# Editing an antibody against the anthranilate 1,2-dioxygenase ferredoxin subunit

The target was the anthranilate 1,2-dioxygenase ferredoxin subunit from Planctomycetota.

Target sequence: MAWTRVCESHMLPEGSSHEVLVGSDVLAIFRHQGVLYAIDGICMHQGGPLARGKLMDGTVTCPWHGWQYDLRTGCNAATCKPMLKTYPIQESDGIIEVDLAGAS

Starting antibody Fv, numbered sequentially along each chain: VH: EVQLVQSGAEVKKPGESLRISCKGSGYTAPFYIIEWVRQMPGKGLEWMGDIRPAWGGTTYSPSFQGHVTISADKSISTAYLQWSSLKASDTAMYYCARMEIAGGELKTYWGQGTLVTVSS VL: DIVMTQTPLSLPVTPGEPASISCKSSQSLFLDDDGDYGLTWYLQKPGQSPQLLIYWGSNRASGVPDRFSGSGSGTDFTLKISRVEAEDVGVYYCQNVLQFPHTFGQGTKLEIK

A model of the two together, with the target as the first chain:
């Protein structure tokens, strides 16, 4: 486990998203329906920024070509194929942290 | 063993409502899709739409948008297909299918089908 | 909507001989650099529900005999059966799963002649 601080809790209100750089990895973090999520931040199609995507019903839609990903699993919602890594994310003492070593 | 069991055959008249069901057992994957497929007598398969029961999100084929409703009750592992007003052209076999990832592989499970006959 | 076109629509085959079914999509089904595509193959045997044969273009589903293979890229896909057996009779469907709606091809009826 290697928890890395990525932002303060107040910077990620409900329904918002944030692009964060952790080491050399670009991640997208979300607060959706009261739960934090962290996934790869770059769309597998052609590199669109998932942190700028639309959130609805547990999925993010890439703003470039509309590919959709499940926030919990990183699966493409159309093909069911796991395409994005997901990362453990937690909130404590007003700080949000991500564990890159726990990627799945 | 994973199974999807659909509700029994239905004989209806045009204008009547109907809800058919697709009950699953034997699995607990966190992400899965339930889809509905129509097969008119002697014809091929037509994708009607799907639901992602963990979140409740649905997607419909344009051909069925507004004519049917797809829903699910995940507490009893059941998906539904519903018409508020049946047409004679709704006479068909209706299949549900579950898609999920297990062990890095796509797994699919199909219900046995529900025959719906709509005639005056 | 992506249109899926299968050929042939009827395929009489002598047992023990190979069979090949073509599926063409109206636009690319490319998914990722793993060599996967948004294309599924199903078999519907007489009187039965469909069963999965191939997913993501070329991945054989669990329990499917290795005489079945899927190949292709872009818009052109092929299902091959290296040696047809009597139990292979039925209607074969390709399906776009890259994007919604998940359209099916028309089906190819494989029969023993």
């Amino acid at each position: 486990m290697a928890w890395t601080r990525v932002c303060e809790s107040h910077m990620l209100p409900e329904g918002s998203s944030h692009e964060v750089l952790v080491g050399s990895d670009v991640l997208a973090i979300f607060r959706h329906q009261g739960v934090l999520y962290a996934i790869d931040g770059i769309c597998m199609h052609q590199g669109g920024p998932l942190a700028r995507g639309k959130l609805m019903d547990g999925t993010v839609t890439c703003p470039w070509h509309g590919w959709q990903y499940d926030l919990r699993t990183g699966c493409n919602a159309a093909t069911c194929k796991p395409m994005l890594k997901t990362y453990p994310i937690q909130e404590s003492d007003g700080i949000i942290e991500v564990d890159l070593a726990g990627a799945s | 063993e994973v199974q999807l069991v659909q509700s029994g055959a239905e004989v209806k008249k045009p204008g009547e409502s109907l809800r058919i069901s697709c009950k699953g057992s034997g699995y607990t994957a966190p992400f899965y899709i339930i889809e509905w497929v129509r097969q008119m007598p002697g014809k091929g398969l037509e994708w009607m739409g799907d639901i992602r029961p963990a979140w409740g999100g649905t997607t419909y084929s344009p051909s069925f948008q507004g004519h049917v409703t797809i829903s699910a009750d995940k507490s009893i592992s059941t998906a539904y297909l519903q018409w508020s007003s049946l047409k004679a052209s709704d006479t068909a076999m209706y299949y549900c299918a579950r898609m999920e990832i297990a062990g890095g592989e796509l797994k699919t499970y199909w219900g046995q089908g529900t025959l719906v006959t709509v005639s005056s | 909507d992506i249109v899926m076109t299968q050929t042939p629509l009827s395929l009489p085959v002598t047992p023990g001989e190979p069979a090949s079914i073509s599926c063409k999509s109206s636009q690319s089904l490319f998914l990722d650099d793993d060599g996967d595509y948004g294309l599924t193959w199903y078999l519907q045997k007489p009187g039965q529900s469909p069963q999965l044969l191939i997913y993501w273009g070329s991945n054989r589903a669990s329990g499917v005999p290795d005489r079945f293979s899927g190949s292709g890229s872009g818009t052109d896909f092929t299902l091959k059966i290296s040696r047809v057996e009597a139990e292979d009779v039925g209607v074969y469907y390709c399906q776009n799963v890259l994007q919604f709606p998940h359209t099916f091809g028309q089906g190819t009826k494989l029969e023993i002649k």

The structures and binding outcomes described here are all predictions, with no affinity measurements behind them.

## L:Val97→Gly

L:Val97→Gly was predicted to leave binding about the same, so the starting antibody remained the working design. (L: and H: mark the antibody's light and heavy chains; target residues have no prefix.) In CDR-L3, valine only grazed the target's Ala78 and Thr79, as did glycine. H:Phe31 lost contact with Thr73, and L:His102 lost its hydrogen bond to the Ala78 backbone, without evident cost. The valine side chain seemed to contribute little.

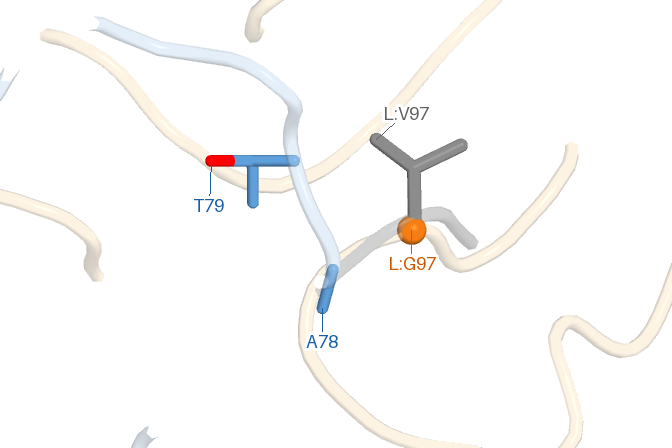
L:Val97→Gly beside Ala78 and Thr79, with the old side chain in gray, the new residue in orange and target residues in blue. The close-ups each come from a single predicted structure, whose polar contacts are dashed; some don't hold up in repeat predictions, and the text doesn't count them.

## L:Asp34→Pro

The calculation disfavored L:Asp34→Pro, and the edit was dropped. This CDR-L1 aspartate had formed a salt bridge with Lys81, in a target loop, whereas proline made no lasting contact with the target. A new hydrogen bond from the H:Pro30 backbone to Arg72 did not compensate. Losing the negative charge was the likely cause, although proline's rigid backbone may also have suited CDR-L1 poorly.

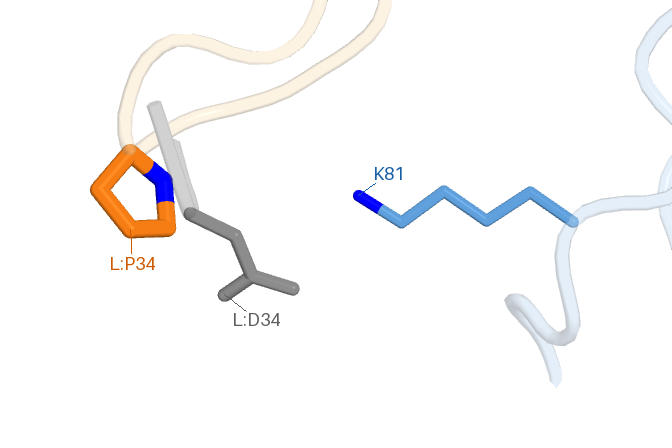
L:Asp34→Pro, shown with the target's Lys81.

## L:Asp36→Gln

L:Asp36→Gln, also in CDR-L1, was predicted to diminish binding and was not kept. Glutamine still lay against Lys81, but its neutral amide could not reproduce the aspartate's salt bridge. The bridge from L:Asp34 to the same lysine disappeared too, suggesting that these acidic residues worked as a cluster in which one change could unsettle a neighbor.

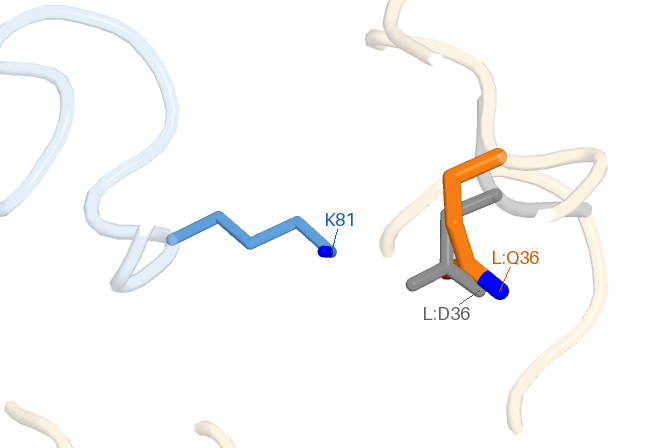
The L:Asp36→Gln edit and target residue Lys81.

## L:Val97→Ile

L:Val97→Ile was predicted to boost binding, and this variant became the working design. Where valine had only brushed the target, isoleucine settled against Thr79. Elsewhere, H:Phe31 exchanged Cys75 for Ala77, L:Phe100 also reached Ala77, and H:Met99 met Cys80.

Isoleucine is just one carbon larger than valine. That extra reach plausibly closed a small gap, which would also explain why glycine had made no difference: valine was already too short to fill it.

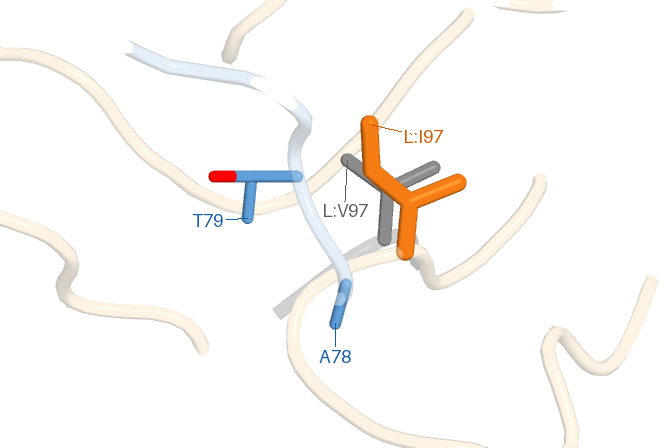
L:Val97→Ile with Ala78 and Thr79 of the target.

## H:Gly57→Ala

Predicted binding was essentially unchanged by H:Gly57→Ala, so the working design kept its glycine. Either residue at this CDR-H2 position only skimmed the target's Asp57. H:Arg52 gained a hydrogen bond to Thr59 and a salt bridge with Asp70, and H:Phe31 regained Cys75, while H:Pro30 parted from Thr73 and H:Trp55 from Gln33. These gains and losses may have offset each other.

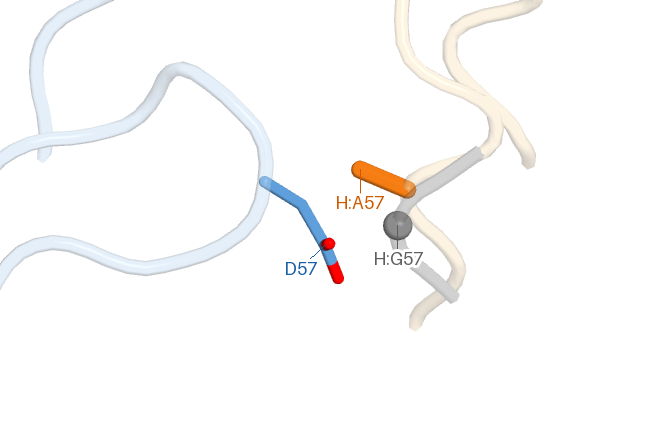
H:Gly57→Ala near the target's Asp57.

## H:Phe31→Leu

H:Phe31→Leu was disfavored by the calculation and set aside. From CDR-H1, the phenylalanine had rested against Asp70, Ala77 and Cys80. Leucine kept Asp70 and picked up Cys75, but lost Ala77 and Cys80, and H:Pro30 no longer touched Thr73. Both side chains are hydrophobic, so the difference probably lay in shape, with a broad, flat ring spanning this loop surface better than a shorter, branched chain.

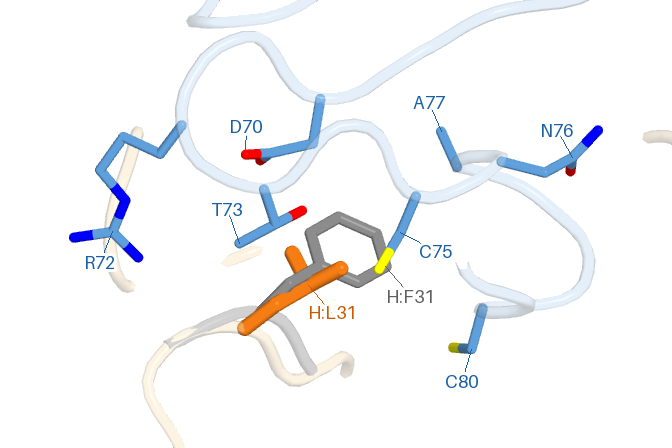
H:Phe31→Leu among target residues including Asp70, Cys75, Ala77 and Cys80.

## L:Asp36→Glu

The L:Asp36→Glu edit was predicted to diminish binding, and aspartate stayed. Glutamate preserved the salt bridge with Lys81 and also pressed against that residue. However, L:Asp34 lost its own bridge, and L:Asp32 lost contact with Met83.

Glutamate and glutamine are both a methylene longer than aspartate, and both cost the L:Asp34 bridge. Length therefore seemed to matter here, even when the charge was retained.

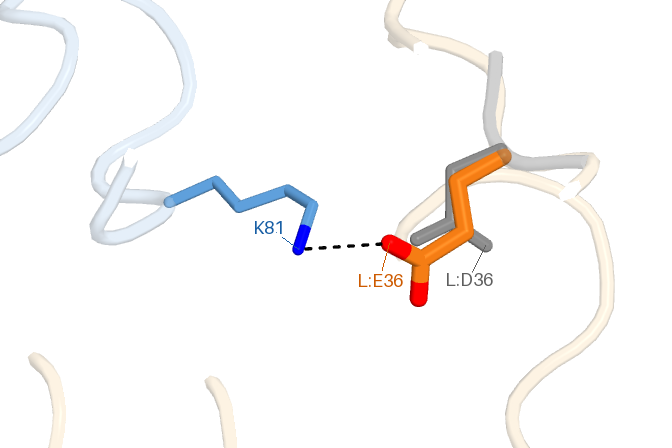
A close view of L:Asp36→Glu and the target's Lys81.

## H:Phe31→Asn

The calculation disfavored H:Phe31→Asn, leaving the working design as it was. Asparagine formed a hydrogen bond to Arg72 and touched Thr73, but gave up the ring's contacts with Asp70, Ala77 and Cys80. H:Pro30 again lost Thr73. A polar side chain must shed water to bond with its partner, so the new hydrogen bond may have been a poor trade for aromatic packing.

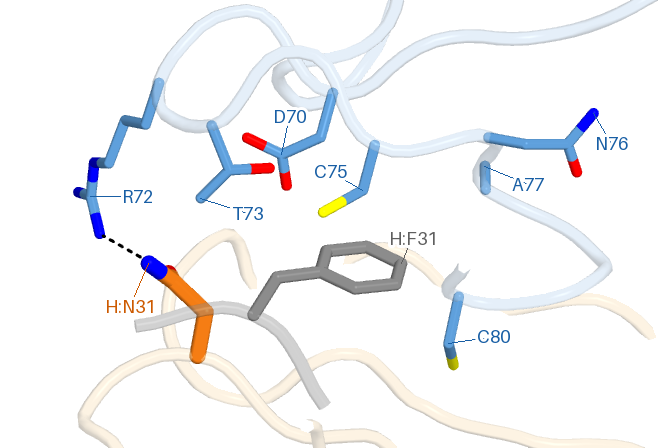
H:Phe31→Asn with nearby target residues, including Asp70, Arg72, Thr73, Ala77 and Cys80.

## L:Phe100→Arg

L:Phe100→Arg was favored by the calculation and joined L:Ile97 in the working design. This CDR-L3 phenylalanine had leaned on Ala77 and Ala78. Arginine replaced that packing with a hydrogen bond to the Ala77 backbone, and contacts elsewhere held steady.

Alanine offers a ring little surface, but can leave its backbone carbonyl accessible. A long, flexible hydrogen-bond donor may thus have been a better match for this stretch of loop.

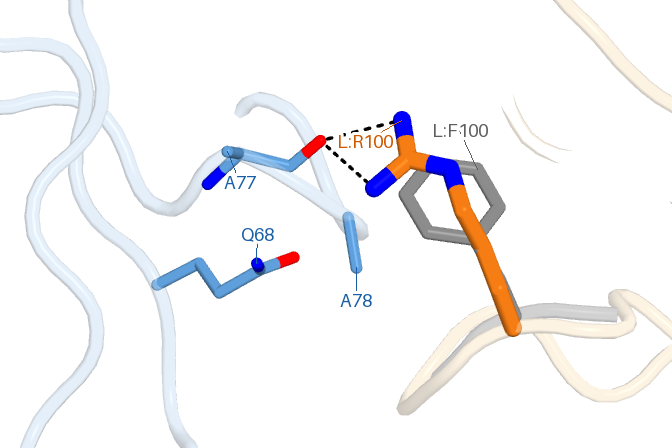
L:Phe100→Arg alongside the target's Gln68, Ala77 and Ala78.

## H:Phe31→Leu with L:Arg100 in place

Made in the updated working design, H:Phe31→Leu was predicted to diminish binding sharply and was discarded. Leucine touched Asp70, Thr73 and Cys75, again missing Ala77 and Cys80, while H:Pro30 lost Thr73. Every replacement of this phenylalanine had given up Ala77 and Cys80, supporting the idea that the ring's reach mattered. The contacts did not explain why the penalty was larger this time.

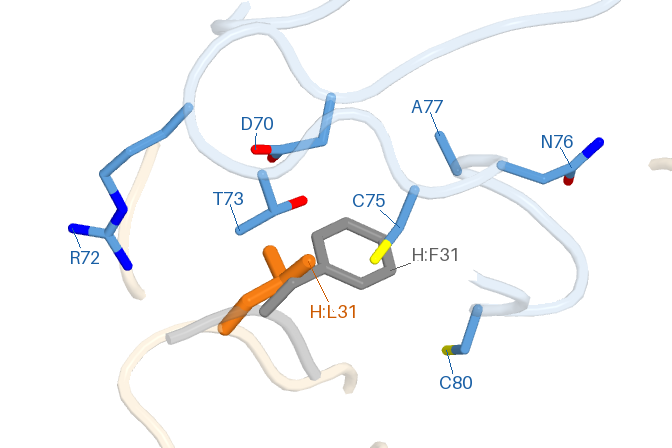
H:Phe31→Leu and the surrounding target residues, among them Asp70, Thr73, Cys75, Ala77 and Cys80.

## L:Leu31→Val

L:Leu31→Val was disfavored by the calculation, so leucine was retained. In CDR-L1, it had nestled among Trp67, Thr79, Lys81 and Met83, of which the shorter valine reached only Met83. New hydrogen bonds appeared between the backbones of L:Ile97 and Thr79, and from L:Arg100 to Gln68. They apparently could not make up for leaving this largely nonpolar patch underfilled.

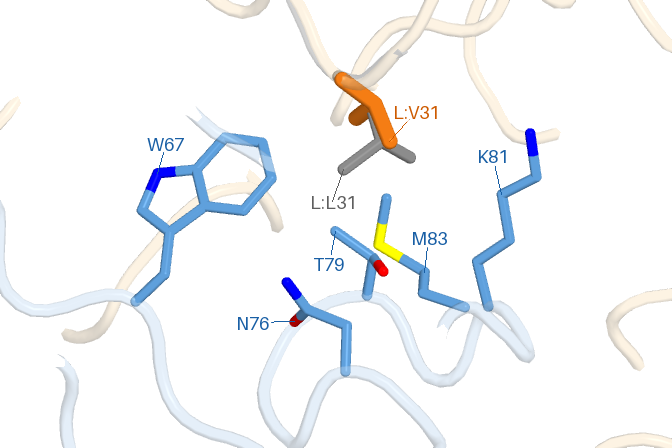
L:Leu31→Val with Trp67, Asn76, Thr79, Lys81 and Met83 of the target.

## L:Arg100→Val

The calculation strongly disfavored L:Arg100→Val, and arginine remained. Valine lost the hydrogen bond to the Ala77 backbone and found no stable contact in its place. L:His102 also lost its bond to the Ala78 backbone, while H:Phe31 gained Cys75. Valine's side chain cannot donate a hydrogen bond as arginine's does, and it was probably too short to pack as phenylalanine had.

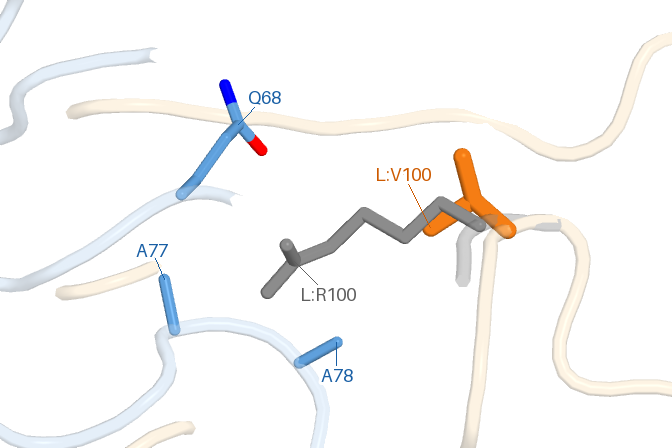
The L:Arg100→Val edit with target residues Gln68, Ala77 and Ala78.

## L:Trp56→Pro

L:Trp56→Pro was predicted to diminish binding greatly and was not carried forward. The CDR-L2 tryptophan had donated a hydrogen bond to the Thr79 backbone while lying against Lys81. Proline did neither, and the contacts of H:Pro30 with Thr73 and L:Asp32 with Met83 also vanished. Tryptophan's indole combines a donor with a broad nonpolar face, and losing both likely drove the result, though proline may also have distorted the antibody loop.

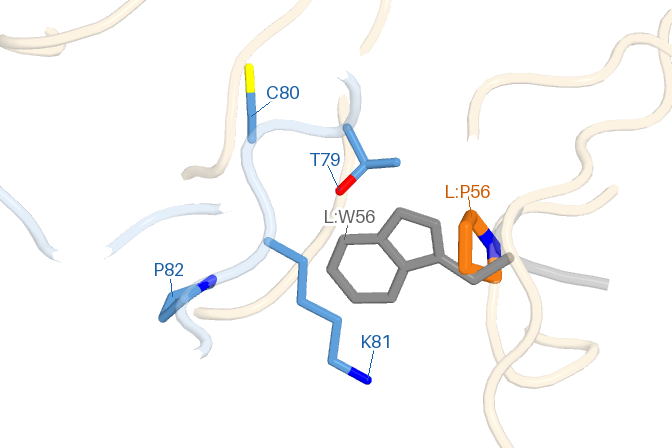
L:Trp56→Pro beside the target's Thr79, Cys80, Lys81 and Pro82.

## L:Asp32→Arg

The L:Asp32→Arg variant was disfavored by the calculation and dropped. This CDR-L1 aspartate had touched Lys81 and Met83 and formed a salt bridge with the lysine. Arginine kept the packing and added a hydrogen bond to the Pro82 backbone, while L:Asp36 gained packing against Lys81. But the edit placed a positive charge beside the positive lysine, and turning attraction into repulsion probably outweighed those additions.

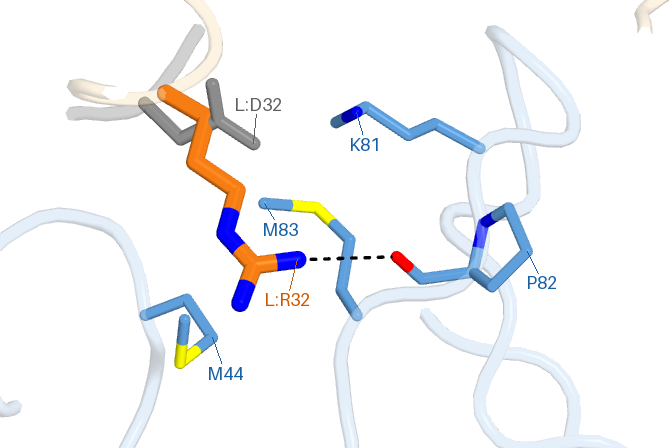
L:Asp32→Arg, drawn with target residues Met44, Lys81, Pro82 and Met83.

## L:Leu98→Arg

L:Leu98→Arg was heavily disfavored by the calculation, and the working design kept leucine. That CDR-L3 residue had sat against Trp67, whereas arginine made only glancing contact with Trp67, Ala78 and Thr79. The effect extended to CDR-L1, where L:Leu31 lost Trp67 and Lys81 and L:Asp32 lost Met83, although L:Asp36 gained packing against Lys81. A long, charged side chain seemed to disrupt the hydrophobic fit around Trp67.

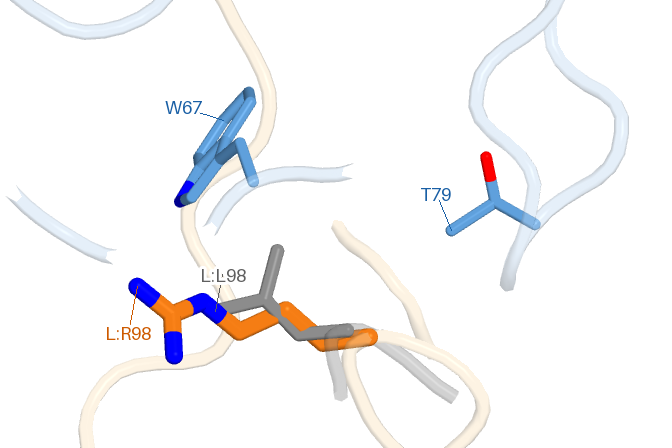
L:Leu98→Arg near Trp67 and Thr79 of the target.

## L:Asp32→Asn

L:Asp32→Asn was predicted to diminish binding and was left out. Asparagine only grazed Lys81, losing both the salt bridge and the contact with Met83. L:Asp34 lost its bridge as well, while L:Asp36 gained packing against the lysine. Because asparagine is nearly aspartate's size but neutral, this result, together with the arginine variant, pointed to negative charge as the important property here.

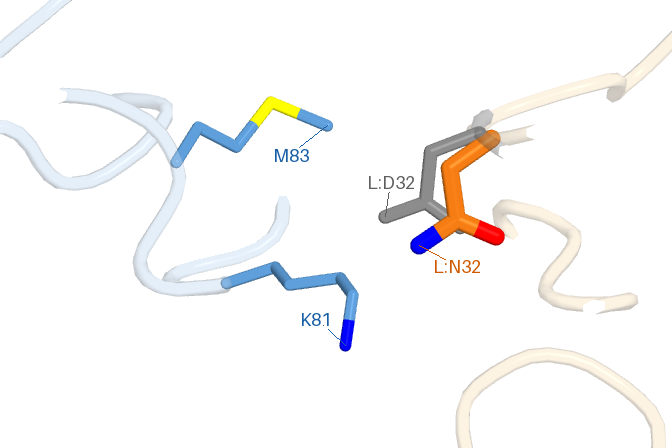
L:Asp32→Asn with the target's Lys81 and Met83.

## H:Ile101→Tyr

H:Ile101→Tyr was predicted to boost binding and entered the working design. From CDR-H3, tyrosine lay against Cys80 and Pro82, just as isoleucine had, and L:Arg100 gained a hydrogen bond to Gln68. Aromatic rings often stack well on proline, so a better fit to the same partners was one possible reason. The new hydrogen bond may have helped too, but the contacts could not separate these explanations.

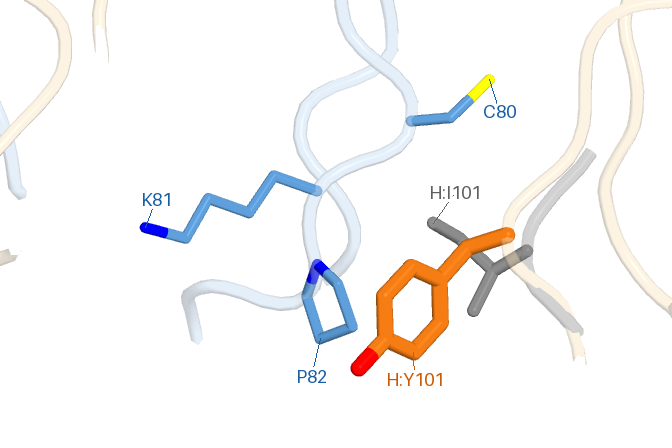
H:Ile101→Tyr alongside target residues Cys80, Lys81 and Pro82.

## L:Val97→Ile + L:Phe100→Arg + H:Ile101→Tyr

The best design overall carried L:Val97→Ile + L:Phe100→Arg + H:Ile101→Tyr. Together, these edits were predicted to boost binding greatly over the starting antibody, and the interface was modelled with confidence.

Final sequence: VH: EVQLVQSGAEVKKPGESLRISCKGSGYTAPFYIIEWVRQMPGKGLEWMGDIRPAWGGTTYSPSFQGHVTISADKSISTAYLQWSSLKASDTAMYYCARMEYAGGELKTYWGQGTLVTVSS VL: DIVMTQTPLSLPVTPGEPASISCKSSQSLFLDDDGDYGLTWYLQKPGQSPQLLIYWGSNRASGVPDRFSGSGSGTDFTLKISRVEAEDVGVYYCQNILQRPHTFGQGTKLEIK

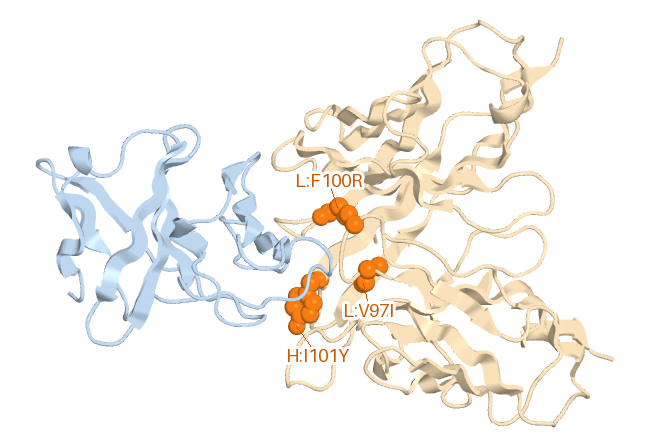
The whole final complex, with the target in pale blue, the antibody in pale orange and the side chains that differ from the start as orange spheres.

## What this target wants from a binder

The predictions favored a close grip on the target loop from Ala77 to Met83. At Lys81, they preferred the short acidic side chains of L:Asp32, L:Asp34 and L:Asp36, with L:Trp56 lying against the lysine and bonding to the Thr79 backbone. At Ala77, they preferred a long hydrogen-bond donor, L:Arg100.

Around these polar contacts, the calculation favored hydrophobic side chains with enough reach: L:Leu31 and L:Leu98 at Trp67, L:Ile97 at Thr79, and the aromatic rings of H:Phe31 and H:Tyr101 at Cys80. The modelled interface also included H:Trp55 across a broad patch around Tyr37, Asp70 and Arg72, L:His102 at Ala78, and H:Ile33, H:Met99 and H:Leu106 at Cys80, although no variant tested alternatives there.

The edits to avoid, according to the predictions, were those that neutralized, reversed or lengthened the acids around Lys81, put arginine in place of L:Leu98, or replaced a well-seated side chain with a smaller one or with proline. An added hydrogen bond did not rescue variants that gave up close packing or a matched charge.